A helical minibinder against a nitrogenase-associated protein from Mangrovibacterium

The starting design is a 71-residue minibinder whose two helices lie across the strands and loops of its target, a nitrogenase-associated protein from Mangrovibacterium (possibly a single domain of it). All structures and binding effects described here are computational predictions, not measurements.

Target sequence: MWRDFCCSVYKQTNMATIVFFEKTGCINNTKQKKILDLAGHYVQAVNLLKHPWTENELLSFFDQLEVKDWFNRNAPAITAGDVVPEDFDRESAIKALLKEPILIRRPLMVIGENRLVGFNPEELDHLIGIKAVKHEEAQNLLSQNLSVCPQKDRGLSCN

Starting binder sequence: DDDDDDEEDEAEIRAFIADIRAQLKYKRERLRDARNEMKDPERREAQIEFIIELLVALLKRIRQFAAEHQQ

Structure prediction before any mutation:
Amino acid sequence: MWRDFCCSVYKQTNMATIVFFEKTGCINNTKQKKILDLAGHYVQAVNLLKHPWTENELLSFFDQLEVKDWFNRNAPAITAGDVVPEDFDRESAIKALLKEPILIRRPLMVIGENRLVGFNPEELDHLIGIKAVKHEEAQNLLSQNLSVCPQKDRGLSCN
Amino acid sequence: DDDDDDEEDEAEIRAFIADIRAQLKYKRERLRDARNEMKDPERREAQIEFIIELLVALLKRIRQFAAEHQQ
Repeated sequence: MWRDFCCSVYKQTNMATIVFFEKTGCINNTKQKKILDLAGHYVQAVNLLKHPWTENELLSFFDQLEVKDWFNRNAPAITAGDVVPEDFDRESAIKALLKEPILIRRPLMVIGENRLVGFNPEELDHLIGIKAVKHEEAQNLLSQNLSVCPQKDRGLSCN
Repeated sequence: DDDDDDEEDEAEIRAFIADIRAQLKYKRERLRDARNEMKDPERREAQIEFIIELLVALLKRIRQFAAEHQQ
């Protein structure tokens, strides 16, 4: 008689679909997507700079943050001093972000009912699980500080 | 116990369905927002194209999940 092996297949209990708003070619966004992919999540990358943002969608990410924290501090206009995040109120900030999407803090993620701003490994691990994955590449990427761009002093793109 | 395998599969299927429903809810929100922002037809069409691309990708994920769990 044929012998059947009943194998327990270990699967992630927190597998999630992630809409990931990024800047194409951003080194940190690419590493962040790789971490999520290796953790077994399904990443749908979206070009943040070309996405047809509405005020309502942006506010769904930012409404609980202080206005100064809505901004990508590495954006050229901010590093040049032409745009100062601390000077904005909500109405002026939304207008600025819609006009110049490079000013929008990245990444933005839609995960279930959650809207996340920035790549926070502790928050993501609590929500969907990313640190327990046993891939060597994922563990190496997690050991890096992906919320800070190491190329700032080298003049490489961090924006 | 023979119910351990069934419980794990059911939990995975329930989590997957919940994830799909949340994704559909997000896409419905984007459609609603597109309707309310109908002053610019090009932006409305861009929103619809964005939603369609996400739906196509979601269907591929559903097919993969079904194939993994048909056995």

The first helix makes mostly polar contacts. Its Asp19 and Gln23 hydrogen-bond to target Thr17, and its Lys25, Glu29 and Arg30 form salt bridges with target Glu113, Arg115 and Glu57, respectively. Among them, binder Tyr26 rests on target Val19 and Val110. The second helix mainly packs: its Ala46 and Gln47 meet target Pro52, its Phe50 covers target Phe21, Val46 and His51, and its Leu54, Ala57 and Arg61 run along target Gln44 and Tyr42.

Each step mutates the binder and is compared with the reference, the best design up to that point, which is initially the starting design.

The first step, Asp19Asn/Glu37Lys/Arg61Gln, ranks far worse. In the reference, binder Asp19 hydrogen-bonds to target Thr17, including its backbone, while binder Glu37 lies against target Thr54 and binder Arg61 against target Tyr42. The mutations remove or reverse a charge at each of these sites. The variant cannot be placed reliably on the target, so its contacts are unknown and no single mutation can be blamed.

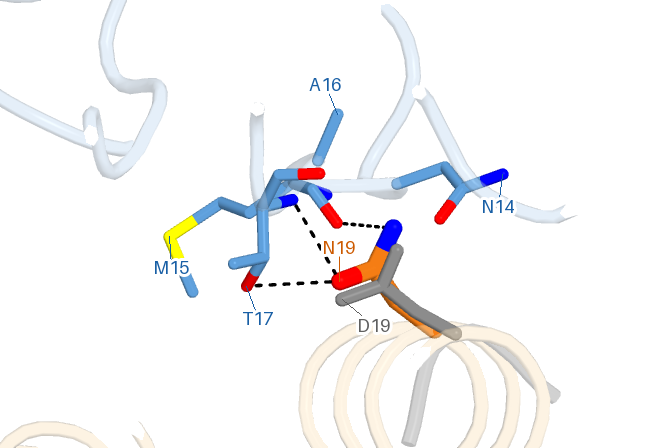
Binder Asp19Asn beside target Met15, Ala16 and Thr17, with the old side chain in gray, the new one in orange and target residues in blue. Dashes in these pictures mark polar contacts in a single prediction; the text follows the consensus of the predictions, so the two can differ.

Ala46Val/Ala57Asn/Glu68Asp is disfavored by the calculation. On the second helix, Val46 still meets target Pro52, and position 68 has no lasting contact in either form. Binder Asn57 keeps the backbone hydrogen bond to target Tyr42 but loses the alanine's packing against target Gln44. Elsewhere, the hydrogen bond from binder Asp33 to target Thr54 disappears. A larger polar side chain may fit poorly so close to the target strand, although this step does not isolate it.

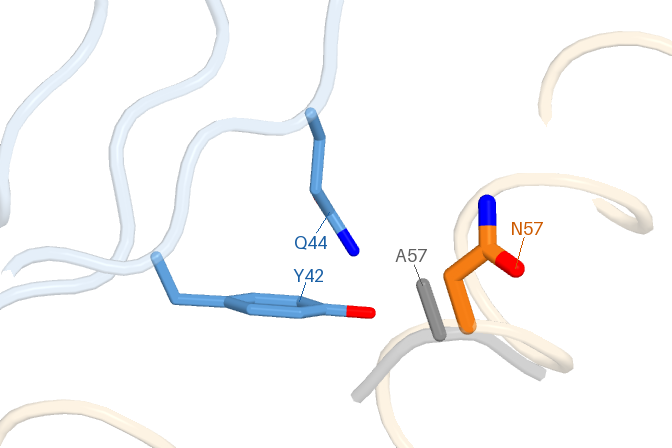
Binder Ala57Asn with target Tyr42 and Gln44.

With Asp33Lys/Glu37Gln/Leu54Tyr, predicted binding is greatly reduced. Binder Asp33 and Glu37, late in the first helix, both contact target Thr54 in the reference, and binder Leu54 sits against target Gln44. No dependable model of the new complex emerges. Lysine cannot accept a hydrogen bond as aspartate does, and tyrosine needs more room than leucine, so either might contribute.

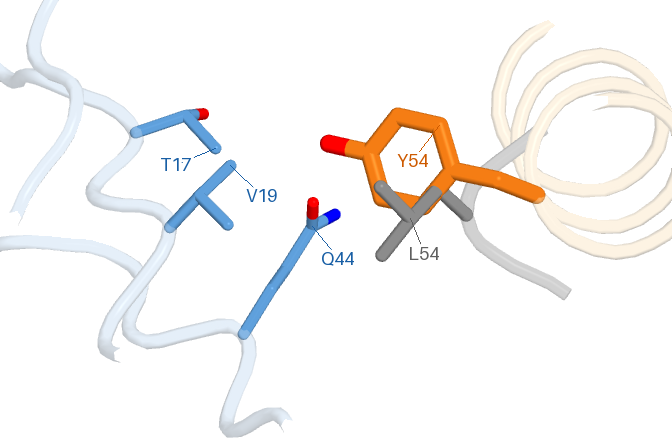
Binder Leu54Tyr with target Thr17, Val19 and Gln44.

Asp19His/Ala22Ser/Asp33Leu is predicted to destabilize the complex severely, and its position on the target is uncertain. It replaces the binder aspartates that hydrogen-bond to target Thr17 and Thr54, and adds a hydroxyl where binder Ala22 lies against target Gly112. Leucine has no polar side-chain group, and histidine differs from aspartate in both shape and charge. Disturbing polar contacts at both ends of the first-helix interface is a plausible cause.

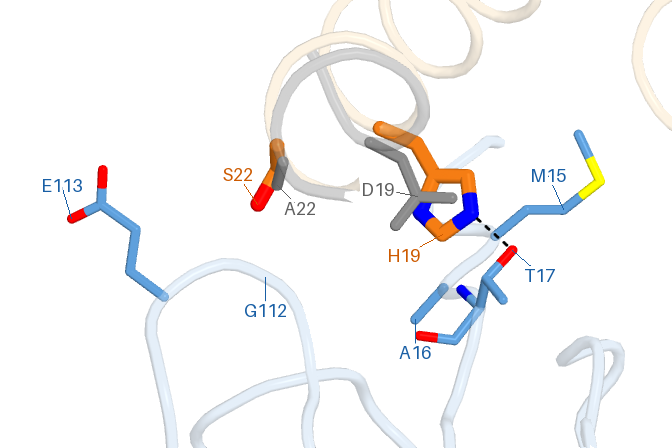
Binder Asp19His and Ala22Ser near target Ala16, Thr17, Gly112 and Glu113.

Glu12Asp/Ala22Ile/Gln23Arg ranks much worse. Binder Glu12 has no persistent target contact in the reference, whereas binder Ala22 packs against target Gly112 and binder Gln23 hydrogen-bonds to the backbone of target Thr17. Enlarging these adjacent residues could crowd the first helix off the target. That remains an inference, because the calculation finds no trustworthy arrangement for the variant.

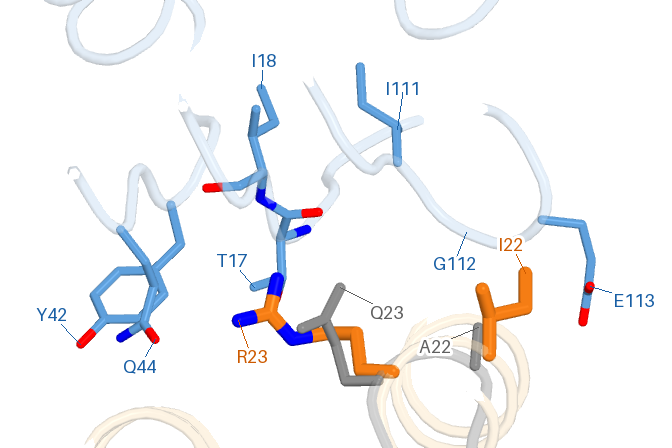
Binder Gln23Arg and Ala22Ile near target Thr17, Gln44 and Gly112, with the variant superimposed on the earlier design's pose.

Asp5Asn/Glu12Arg/Glu29Leu, all in the first helix, is predicted to be harmful. Position 5 stays free of the target, and binder Arg12 gains packing against target Thr13. Binder Leu29, however, no longer engages the target. The glutamate it replaces is close to the like-charged target Glu113 but also pairs with target Arg115, and the result suggests that this salt bridge may be worth the nearby repulsion. The bond between binder Asp33 and target Thr54 is lost too.

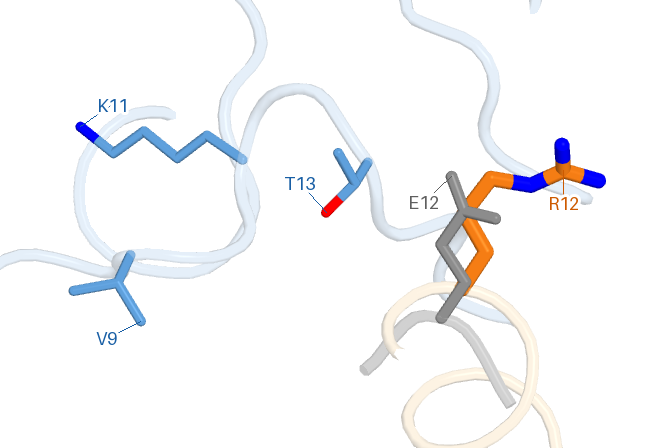
Binder Glu12Arg near target Val9, Lys11 and Thr13.

The calculation disfavors Glu29Val/Leu54Lys/Ala57Asp. Binder Val29, like leucine before it, gives up the salt bridge to target Arg115. Binder Lys54 still lies against target Gln44 and adds a backbone hydrogen bond to it, while binder Asp57 packs against target Tyr42 but loses the backbone bond there. Farther away, binder Lys27 gains a hydrogen bond to target Gln44, but binder Asp33, Arg43 and Phe50 each give up a contact with the target loop from His51 to Thr54. The new charges may shift how the second helix lies.

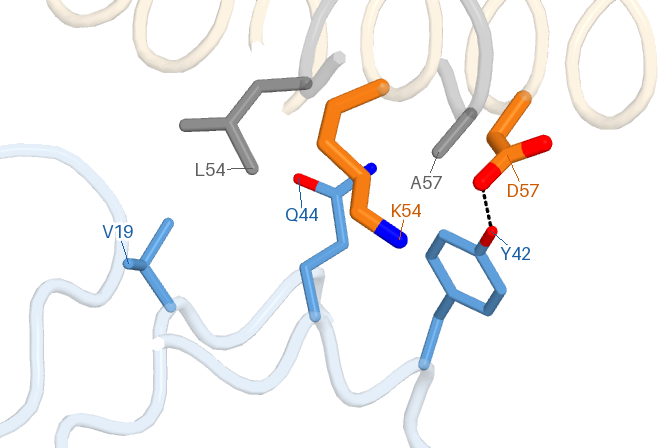
Binder Leu54Lys and Ala57Asp with target Val19, Tyr42 and Gln44.

Predicted binding falls sharply with Arg30His/Gln47Phe/His69Gln. Binder Arg30 packs against target Glu57 and forms a salt bridge with it; the shorter, mostly neutral histidine only grazes that residue and target His51. Binder Phe47 keeps the contact with target Pro52 and extends to Thr54, and Gln69, near the binder's C-terminus, just brushes target Trp2. The missing salt bridge is the likeliest explanation, though the bulky ring at position 47 cannot be excluded.

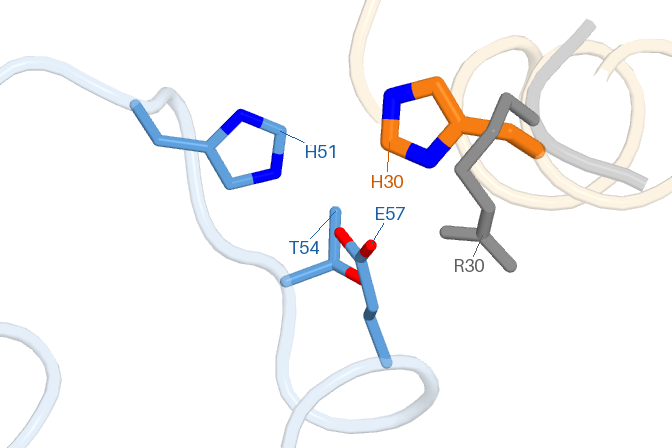
Binder Arg30His with target His51, Thr54 and Glu57.

Gln23Asn alone leaves predicted binding about unchanged, and the reference is kept. The shorter amide still rests on target Thr17 but trades the hydrogen bond to its backbone for one to target Gln44. Binder Lys27 and the backbone of binder Leu54 also bond to that glutamine, which may compensate. The bond from binder Asp33 to target Thr54 is absent here as well, so its loss need not lower a design's rank.

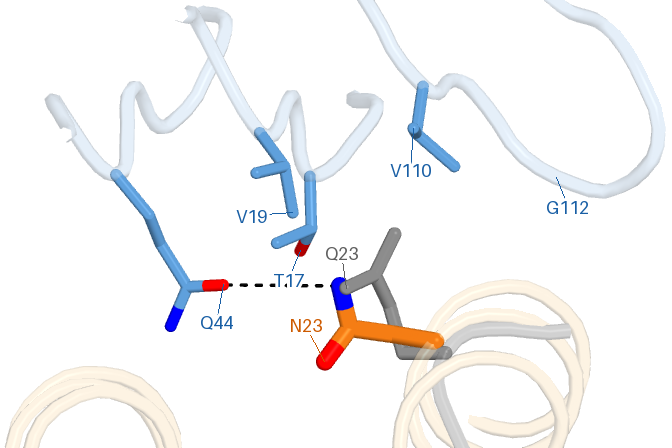
Binder Gln23Asn with target Thr17, Val19 and Gln44.

Glu12Asp/Gln23Thr/Ala46Leu is strongly disfavored. Binder position 12 remains without a stable contact, and binder Leu46 meets target Pro52 as the alanine does. Binder Thr23 makes only slight contact with target Thr17 and, unlike asparagine, finds no replacement hydrogen bond; binder Asp33 again loses its bond to target Thr54. A short, branched side chain may serve poorly at position 23, although the added bulk at 46 could also matter.

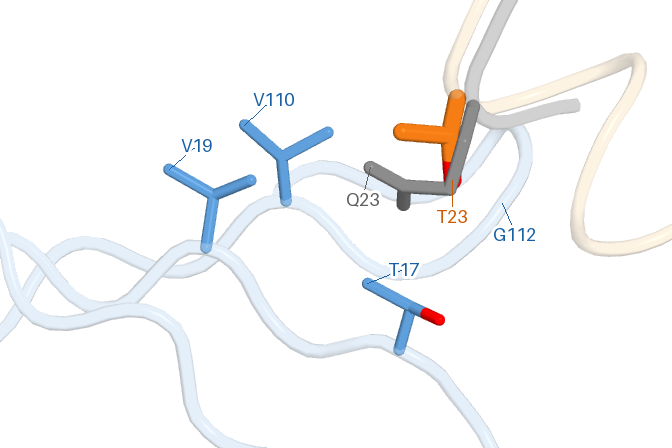
Binder Gln23Thr with target Thr17, Val19 and Val110.

Ile17Ala is predicted to be harmless, ranking about level with the reference, which stays. This first-helix position has no sustained contact with the target as either residue, so trimming it appears to leave the interface alone.

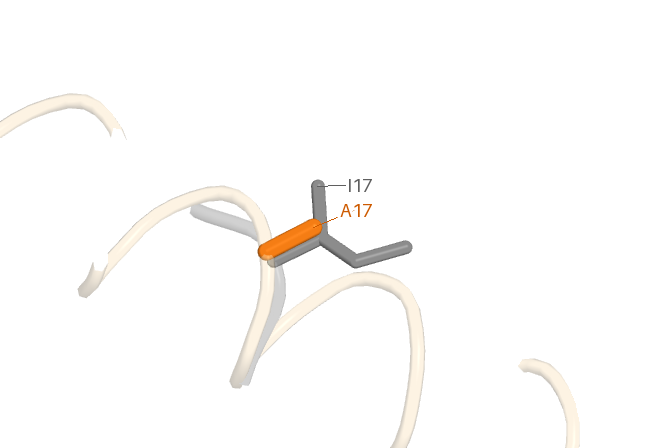
Binder Ile17Ala, with no target residue near enough to be drawn.

Tyr26Leu/Glu37Ala/Phe65Pro ranks far below the reference and yields no reliable complex. Binder Tyr26 combines ring packing on target Val19 and Val110 with a hydrogen bond to target Glu57, and leucine offers neither ring nor hydroxyl. Alanine at binder position 37 has less reach toward target Thr54. Binder Phe65 is not a regular target contact, but proline could disrupt the second helix, so the damage may involve the fold as well as the interface.

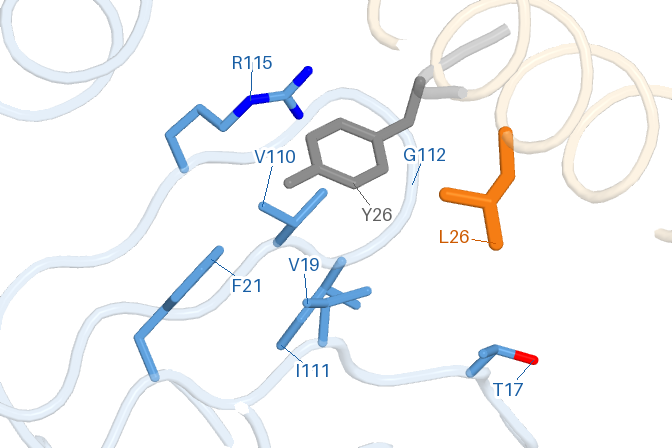
Binder Tyr26Leu near target Val19, Phe21 and Val110, with the variant superimposed on the earlier design's pose.

Glu12Gly/Asp19Lys/Arg30Tyr is predicted to be very harmful. Binder Lys19 loses the hydrogen bonds to target Thr17 and merely skims target Met15 and Ala16. Binder Tyr30 packs against target His51 and Glu57 but cannot form the salt bridge, and binder Gly12 stays clear of the target. As with histidine at position 30, the ring does not appear to make up for the charge, though the loss at position 19 may matter as much.

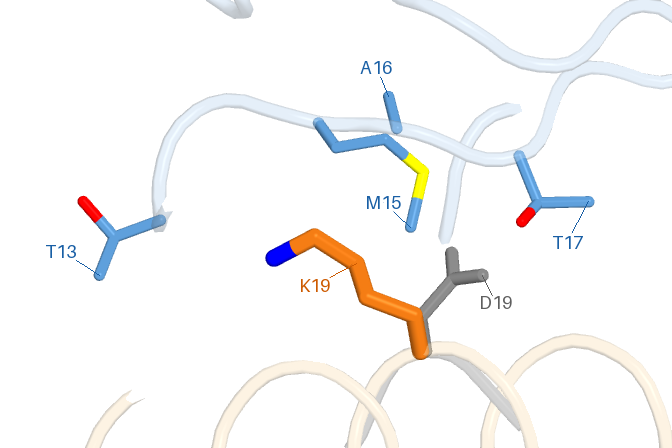
Binder Asp19Lys with target Met15, Ala16 and Thr17.

Asp5Asn on its own makes no appreciable difference to the ranking and is not retained. Neither side chain, in the binder's acidic N-terminal stretch, holds a contact with the target. This suggests that the earlier decline with Asp5Asn/Glu12Arg/Glu29Leu comes from its other mutations.

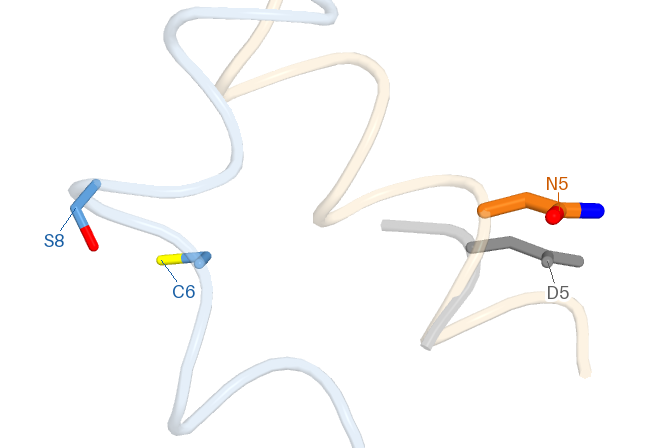
Binder Asp5Asn near target Cys6 and Ser8.

Ala57Gly is predicted to stabilize the complex and becomes the reference. Binder Gly57 gives up packing against target Gln44 but keeps the backbone hydrogen bond to target Tyr42. The backbone of binder Leu54 now bonds to target Gln44, while binder Asp33 comes near the like-charged target Glu57. Glycine usually costs helix stability, but here removing the methyl group may let the helix settle closer to the strand. That fits the poorer variants carrying asparagine or aspartate here. The Leu54 bond is not a sufficient explanation, since it also appears in variants that rank no better.

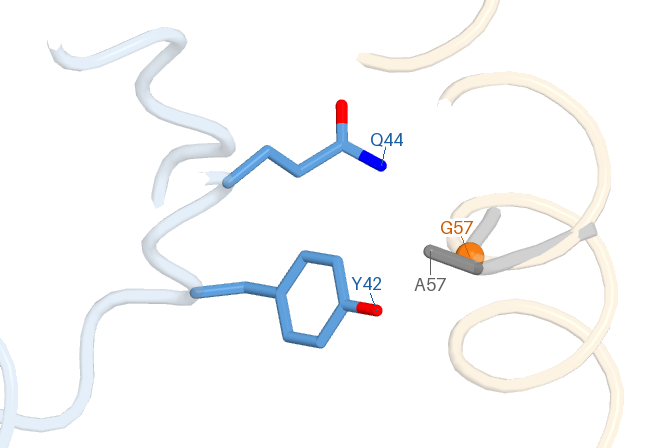
Binder Ala57Gly with target Tyr42 and Gln44.

Glu8Gln, made on the Gly57 design, ranks about the same and is not carried forward. Early in the first helix, the glutamate has no settled contact, and the glutamine makes only a glancing one with target Lys11. Binder Arg61 picks up packing against target Met15, with no evident benefit.

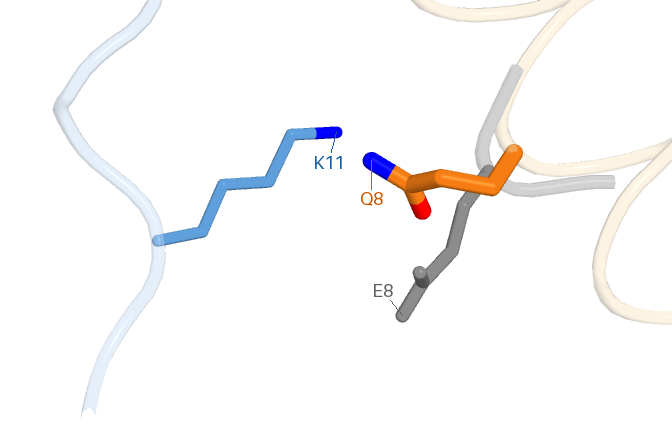
Binder Glu8Gln near target Lys11.

Gln47Met/Glu53Thr/His69Tyr, all in the second helix, ranks better and joins Gly57 in the new reference. Binder Met47 keeps the packing against target Pro52, whose nonpolar ring may suit methionine better than an amide. Binder Thr53 lightly touches target Gln44, and binder Tyr69 has no regular target contact. In the first helix, Asp33 now packs against and hydrogen-bonds to target Asn56 and is no longer close to target Glu57, while Tyr26 exchanges packing on target Val19 for packing on target Glu57. A small resettling of the binder may explain the gain, which cannot be assigned to any one mutation.

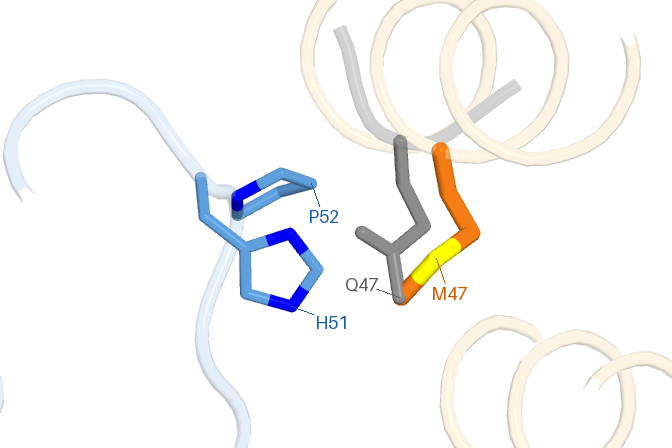
Binder Gln47Met with target His51 and Pro52.

Gln23Arg, applied alone to this reference, greatly reduces predicted binding. Binder Arg23 still packs against and hydrogen-bonds to target Thr17, but the glutamine's bond to the backbone is gone. Binder Asp19, a helical turn away, also loses its hydrogen bonds and packing with that threonine. The long, charged side chain apparently displaces its neighbor, which may also help explain the earlier result for Glu12Asp/Ala22Ile/Gln23Arg.

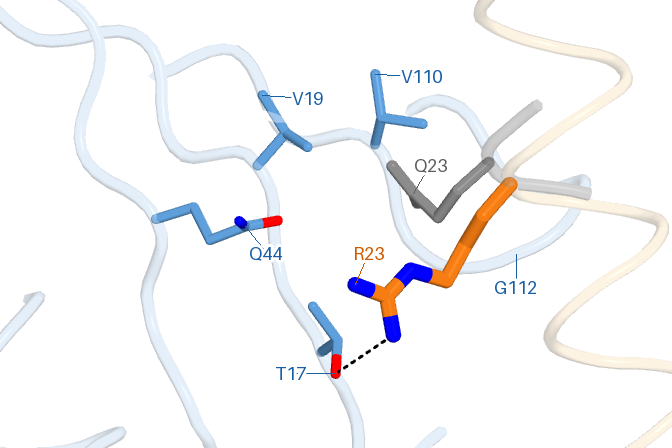
Binder Gln23Arg with target Thr17, Val19 and Gln44.

The best design overall is therefore the starting sequence with Gln47Met/Glu53Thr/Ala57Gly/His69Tyr. It ranks far better than the start, and its interface is predicted with confidence.

Final binder sequence: DDDDDDEEDEAEIRAFIADIRAQLKYKRERLRDARNEMKDPERREAMIEFIITLLVGLLKRIRQFAAEYQQ

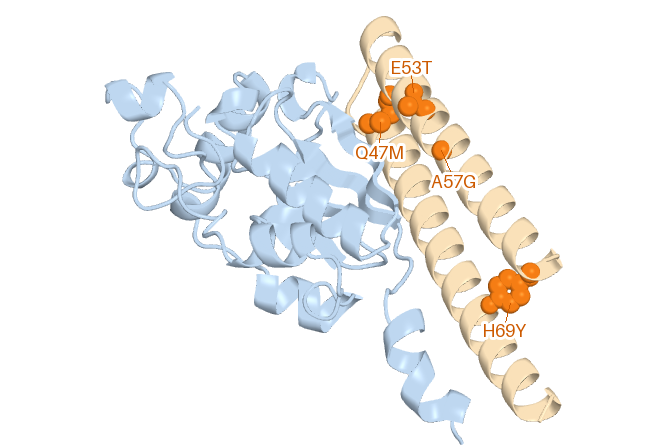
The final complex, with the target in pale blue, the binder in pale orange and the side chains that differ from the start as orange spheres.

Against this target, the predictions favor a first helix that keeps its polar partners. Target Thr17 is best served by aspartate at binder position 19 and an amide at 23, either glutamine or asparagine. Binder Lys25, Glu29 and Arg30 complement target Glu113, Arg115 and Glu57. Binder Tyr26 supplies both a ring and a hydrogen bond, a small residue at 22 fits against target Gly112, and binder Asp33 and Glu37 engage the target stretch from Thr54 to Asn56.

On the second helix, the favored design has nonpolar Ala46 and Met47 against target Pro52, aromatic Phe50 over target Phe21, Val46 and His51, and Leu54 against target Val19 and Gln44. Its Gly57 lies where the backbone bonds to target Tyr42, with binder Arg61 packing alongside. Binder Lys25 and Phe50 are never varied, so their roles rest on modelled contacts alone, while the single mutations at positions 5, 8 and 17 matter little.

The clearest thing to avoid is arginine at binder position 23. The predictions also weigh against replacing Asp19 or Arg30, putting hydrophobic residues at 29, and placing larger polar side chains at 57, although those lessons come from mutations made in combination.